Scientist: How does a binder grip a site where leucines, isoleucines and methionines lie among charged side chains and exposed backbone? That is the problem posed by this Abi family protein from Bacteroidota, and our binder is a nanobody, numbered sequentially along its chain.

Target: MVTEDIKLILKNLIKSGILPKTMSTRKVVEYLNSKEYHRAKLYLPEFKELLGRRRIGADKNFEFDTLKVIEFEMELQGTISFPVN

Starting nanobody: QVQLVESGGGLVQAGGSLRLSCAASGRTSSLDITGWFRQAPGKEREIVGAINSFFDTTYYADSVRGRVTISRDYAQNTVYLQMNSLKPEDTAVYYCAAGNLRSLGSGPGGDPFIYWGQGTQVTVSS

In silico complex, binder last:
């Protein structure tokens, strides 16, 4: 579960420029680092609203909301402990 | 499991330059953000800037913008803070800190900076 405090921190990191506002499909696949969340899966309709997917220009290029992608990854990891090493 | 060691601090005349180093060791493969912080006597710790290696982005606080540069040497697991045109107001203990985006929910208050060095003193004389 992503708390409101974490959402505020992420928004501030985006505002500062340390995190980009959007990510390419390639960066989303790389960020999630999972065989399940490959390019074709991320283009399915359920990921449009879930990850804020939008078409860029006239081509079939897409971008995703960085905040939503990070929140999604945190929820995927929320059933598994995150050890601090 | 990650250790950060700052070096490069010292005494310098106003208008001078210093390069601080932050060497990382241990389980560093998941680290994707490194920040530089400073704390002057009687003041709260403040961020100087940060580098995100996953997105290749940098951030600089307004108080140092244009005077500092953060860079990284991946082969040595070292992040640098180059400081130019130093002022007496830059006198502080400088800390490096590191973490990753996936640890935001694990730390107190959601702070991405999990690992901290002991600090290095920078003193700028007038």

Colleague: The nanobody meets the target's helices and loops with CDR2 and CDR3. All structures and binding changes here are computed, not measured.

Scientist: True or false: L104Q makes it a weaker binder.

Colleague: True, it is predicted to be far weaker. In CDR3, Leu104 rests against target Leu10 and Met74, while the glutamine mutant has no reliable pose. A polar amide probably suits that greasy patch poorly.

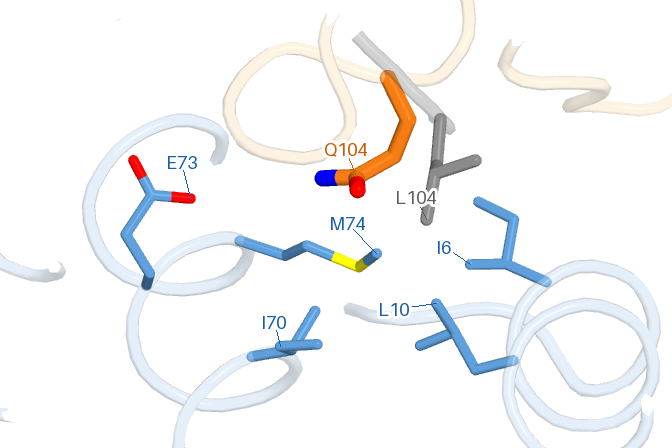
L104Q near target Leu10 and Met74, with the old side chain gray, the new one orange and target residues blue. These views use one predicted model apiece and draw its polar contacts as dashes; only those that persist from model to model count as bonds in the text.

Scientist: Is Y59M/R102L worth pursuing?

Colleague: Not for binding, which is predicted to stay about level. In CDR2, Met59 keeps the tyrosine's contacts with target Ser16 and Ile18. In CDR3, Leu102 gives up arginine's salt bridge to target Glu73 and hydrogen bond to the Tyr31 backbone, leaning on Tyr31 instead. Binder Ile33 also reaches target Ile18, so new packing may offset the polar losses. We keep the starting design.

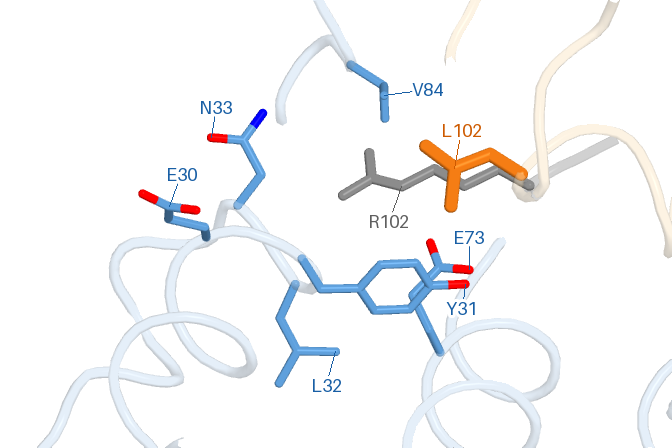
R102L with target Tyr31 and Glu73.

Scientist: Is binding gained or reduced with I51L?

Colleague: Neither, by prediction. Ile51 in CDR2 only grazes target Ile18, and leucine makes no lasting contact, so little seems at stake. Ile51 stays.

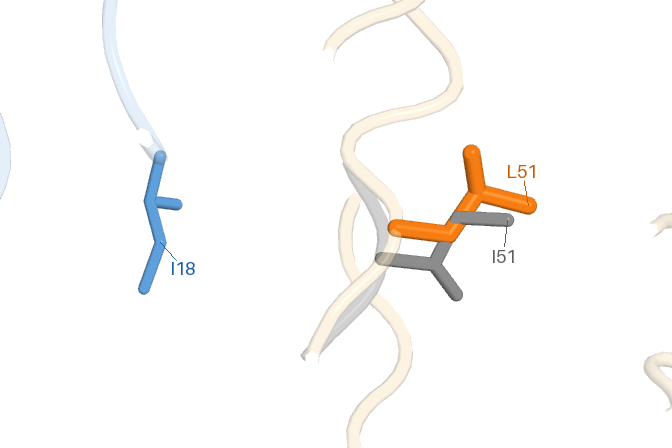
I51L with target Ile18.

Scientist: Is T57L/G105L an upgrade or a downgrade?

Colleague: A large predicted upgrade, making it the best design so far. In CDR2, Leu57 trades threonine's hydrogen bond to the target's Ile18 backbone for wider packing across Ile18, Leu19 and Pro20. In CDR3, Gly105 brushes target Ile6, and leucine brushes Met74 too. Binder Phe55, Leu101 and Arg102 gain contacts with target Lys27, Ile70 and Gln77, respectively. More buried nonpolar surface may explain it, though this mutant cannot divide the credit.

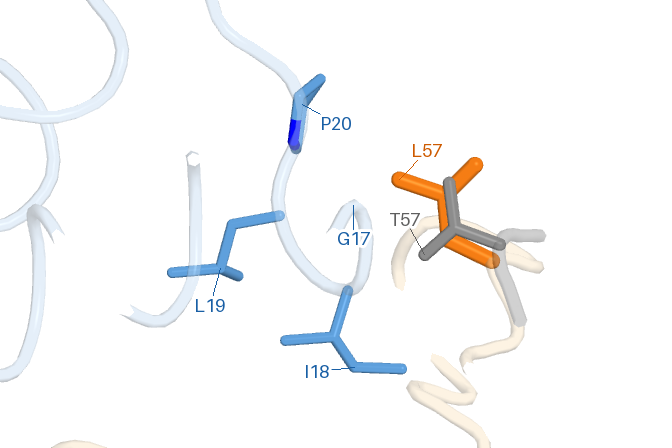
T57L with target Ile18, Leu19 and Pro20.

Scientist: Does F54W weaken or strengthen binding?

Colleague: It weakens predicted binding sharply. Phe54 in CDR2 lies against target Lys27, Glu30 and Tyr31, and its backbone hydrogen-bonds to Lys27. Tryptophan yields no trustworthy pose, perhaps because its larger ring fits awkwardly.

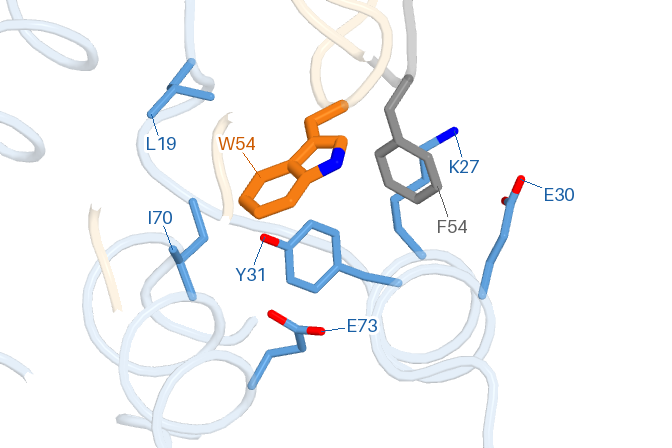
F54W laid onto the earlier design's pose, with target Lys27, Glu30 and Tyr31.

Scientist: How would you describe the impact of D111S?

Colleague: Positive, the model says, so it joins the best design so far. Neither aspartate nor serine at this CDR3 position touches the target steadily, so contacts don't explain the gain.

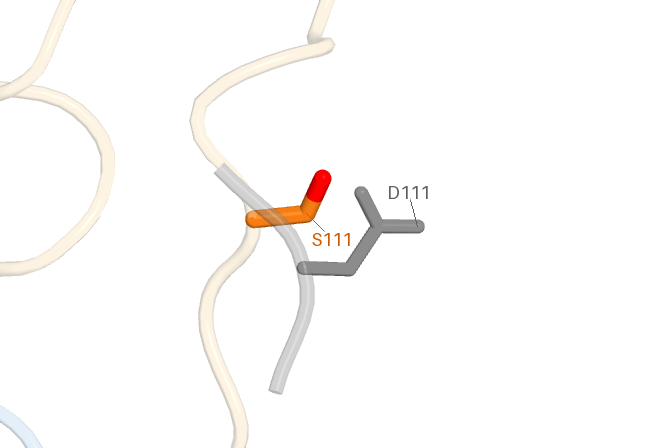
D111S, with no target residue close enough to draw.

Scientist: True or false: I51F/F54K weakens binding.

Colleague: True, and greatly, in the prediction. Phe51 skims target Ile18, as isoleucine does. Lys54 keeps the backbone hydrogen bond to target Lys27 and touches Tyr31, but loses the packing on Lys27 and Glu30. Losing the ring is a plausible cause, although Phe51 could contribute.

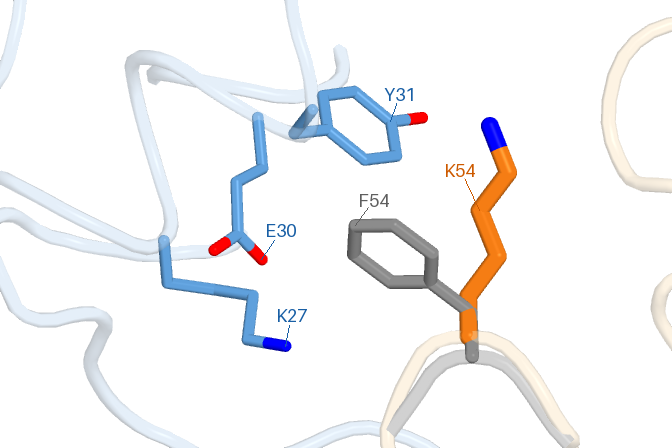
F54K with target Lys27, Glu30 and Tyr31.

Scientist: Is L105G worth pursuing?

Colleague: No, it is expected to bind far worse. In the best design so far, Leu105 sits against target Met74, which glycine cannot reach. Binder Phe55, Leu101 and Leu104 also lose target Lys27, Ile70 and Ile6, respectively, although Arg102 regains its Tyr31 hydrogen bond and Glu73 packing. This reversal shows that Leu105 matters in the model, possibly by steadying its neighbors.

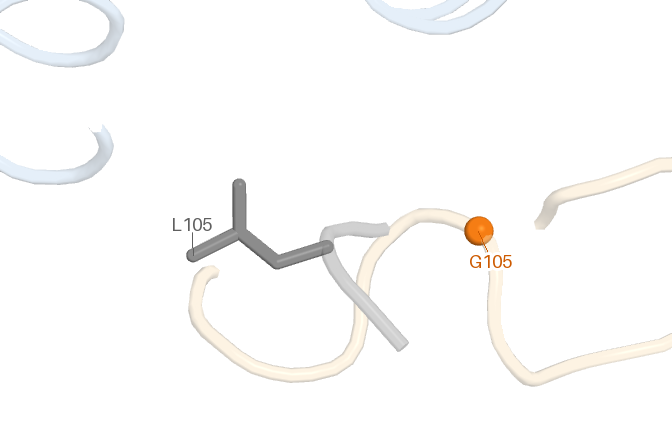
L105G, with the old binder laid onto the new pose and no target residue close enough to draw.

Scientist: Is binding gained or reduced with F54G?

Colleague: Predicted binding is much reduced. Glycine retains the backbone hydrogen bond to target Lys27 but none of the packing on Lys27, Glu30 and Tyr31. That bond alone is apparently not enough.

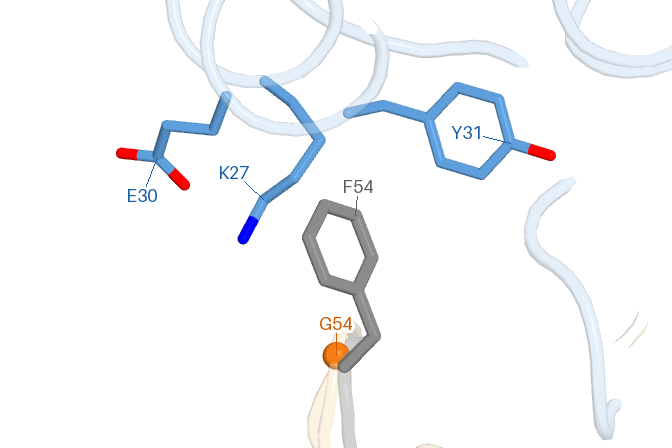
F54G with target Lys27, Glu30 and Tyr31.

Scientist: Is F55L an upgrade or a downgrade?

Colleague: A steep computed downgrade. Phe55 in CDR2 spans target Leu19, Pro20, Met23 and Lys27, and with leucine the pose becomes uncertain. Being hydrophobic seems insufficient here, where a broad, flat ring may be needed.

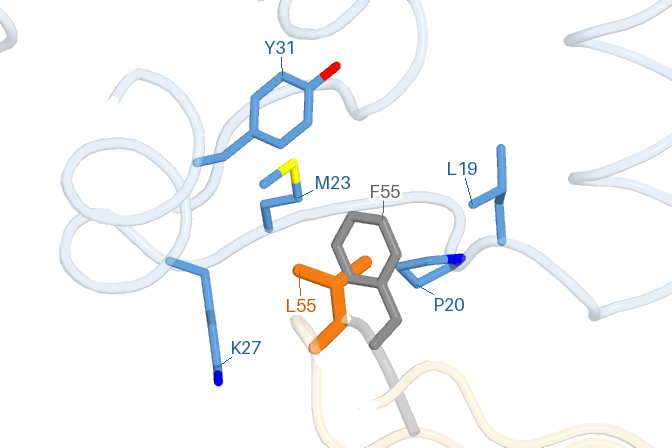
F55L with target Leu19, Pro20, Met23 and Lys27.

Scientist: Does N52V/F55V weaken or strengthen binding?

Colleague: It is predicted to weaken it severely, leaving no dependable pose. Asn52 in CDR2 nestles against target Ile18 and hydrogen-bonds to its backbone. Valine's side chain cannot make that bond, and Val55 is much smaller than the ring it replaces. Either could be responsible.

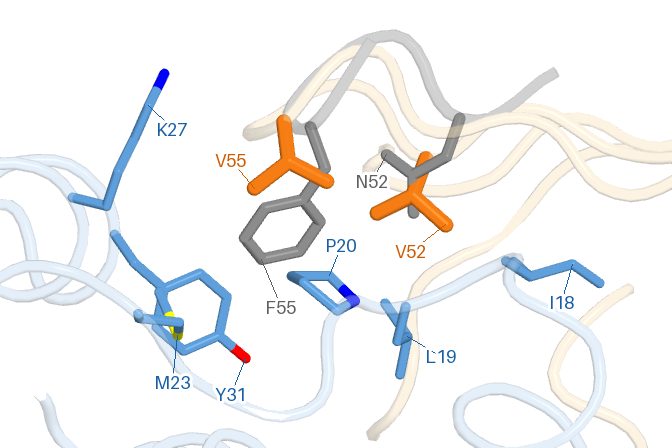
N52V/F55V with target Ile18, Leu19, Pro20 and Met23.

Scientist: What is the impact of S103G/P112I?

Colleague: Positive, by prediction, and both CDR3 mutations enter the best design so far. Position 103 has no stable target contact before or after. Pro112 has none either, but Ile112 reaches target Leu13. That hydrophobic contact may help, as might altered loop flexibility, but neither mutation is tested alone.

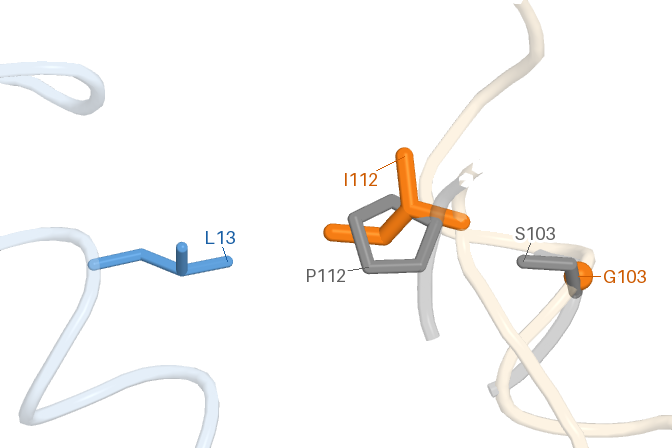
S103G/P112I with target Leu13.

Scientist: True or false: N52L/L101F makes it a weaker binder.

Colleague: True, modelled binding is far weaker, with no convincing pose. Leucine removes the amide that bonds Asn52 to the target's Ile18 backbone. Leu101 in CDR3 fits among target Leu10, Leu19 and Ile70, where phenylalanine may be too bulky. The two effects cannot be separated.

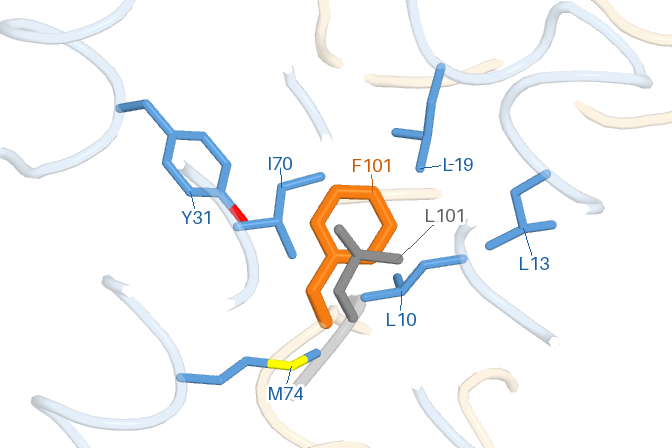
L101F laid onto the earlier design's pose, with target Leu10, Leu19 and Ile70.

Scientist: Is F54W worth pursuing on the current background?

Colleague: No, it is predicted to bind worse, though the drop is smaller than before. Tryptophan now lies against target Lys27, Glu30 and Tyr31, but the backbone hydrogen bond to Lys27 is gone. The bigger ring may nudge the backbone out of position.

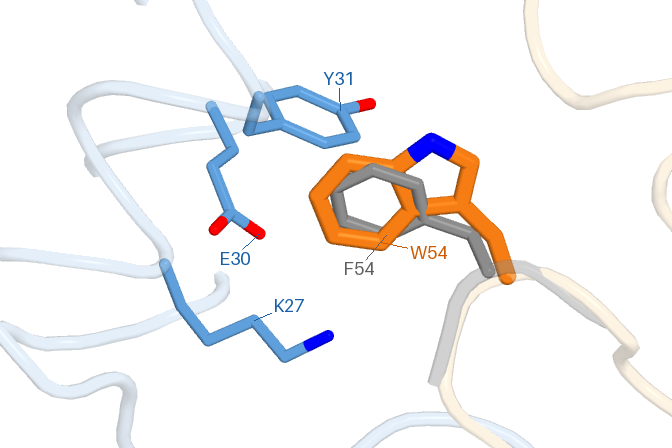
F54W with target Lys27, Glu30 and Tyr31.

Scientist: Is binding gained or reduced with N52F/F54I?

Colleague: Heavily reduced, the model says, and no pose is credible. Phe52 has no side-chain group to bond with the target's Ile18 backbone, and Ile54 has no ring to lay against Lys27, Glu30 and Tyr31. Both losses could matter.

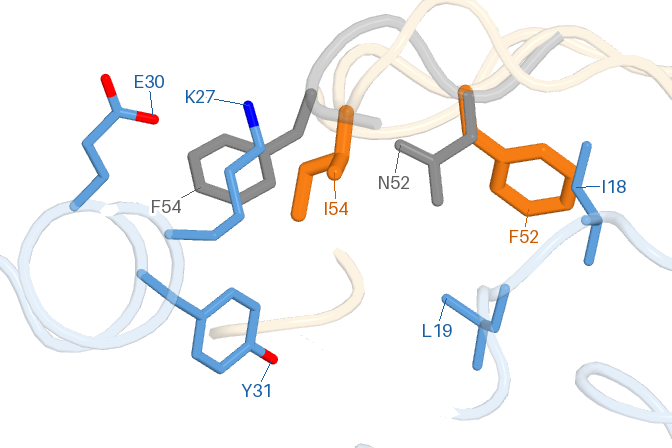
N52F/F54I laid onto the earlier design's pose, with target Ile18, Lys27, Glu30 and Tyr31.

Scientist: Is A50G/N52D an upgrade or a downgrade?

Colleague: A large predicted downgrade. Position 50 in CDR2 only grazes target Ile18 either way. Asp52 loses the hydrogen bond and just skims Ile18 and Leu19, perhaps because aspartate cannot donate a hydrogen bond as asparagine does, though Gly50 may share the blame. The pose shifts: binder Leu101 and Arg102 gain contacts with target Tyr31, but lose Ile70 and the Glu73 salt bridge, respectively, while Leu104 leaves target Ile6.

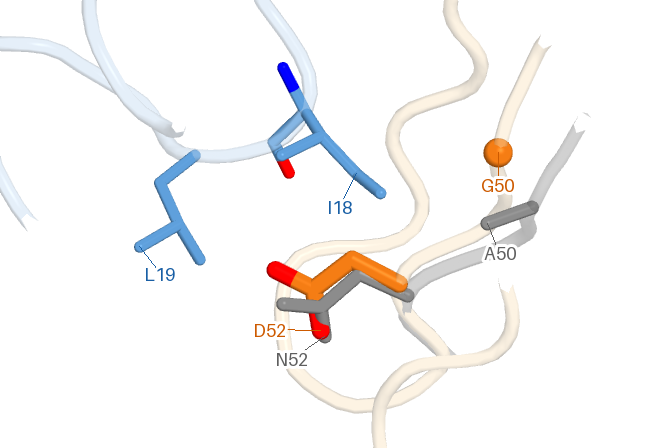
A50G/N52D with target Ile18 and Leu19.

Scientist: Which design comes out best overall?

Colleague: The one carrying T57L/S103G/G105L/D111S/P112I. It has a confidently modelled interface and is predicted to bind far better than the starting nanobody.

Final nanobody: QVQLVESGGGLVQAGGSLRLSCAASGRTSSLDITGWFRQAPGKEREIVGAINSFFDLTYYADSVRGRVTISRDYAQNTVYLQMNSLKPEDTAVYYCAAGNLRGLLSGPGGSIFIYWGQGTQVTVSS

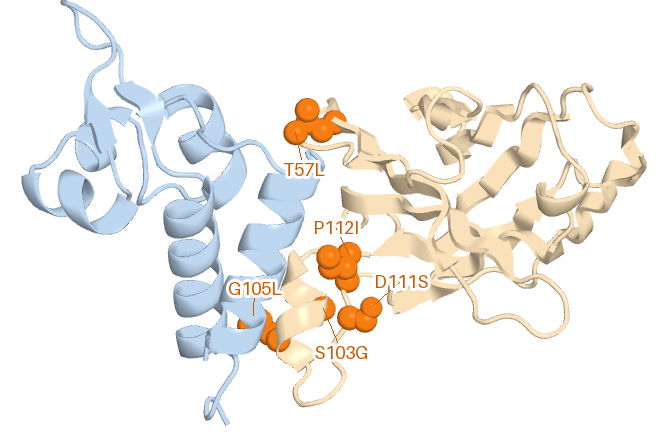
The final complex, with the target pale blue, the binder pale orange and side chains that differ from the start as orange spheres.

Scientist: So what does this target want from a binder?

Colleague: The predictions favor broad hydrophobic packing with a few well-placed hydrogen bonds. In CDR2, they favor Phe54 against target Lys27, Glu30 and Tyr31, Phe55 over Leu19, Pro20 and Met23, and Leu57 along Ile18 to Pro20. Asn52 bonds to the target's Ile18 backbone, and every mutant replacing it fares far worse, though each carries a second mutation.

In CDR3, they favor aliphatic side chains: Leu101 among target Leu10, Leu19 and Ile70, Leu104 now on Ile6 and Ile9, Leu105 on Met74, and Ile112 on Leu13. Serine is preferred to aspartate at 111, for reasons unclear. Binder Tyr59 and Arg102 look more negotiable, salt bridge included, since replacing them together changes little.

The predictions argue against enlarging or removing the ring at 54, shrinking 55, making 104 polar or stripping the side chain from 105.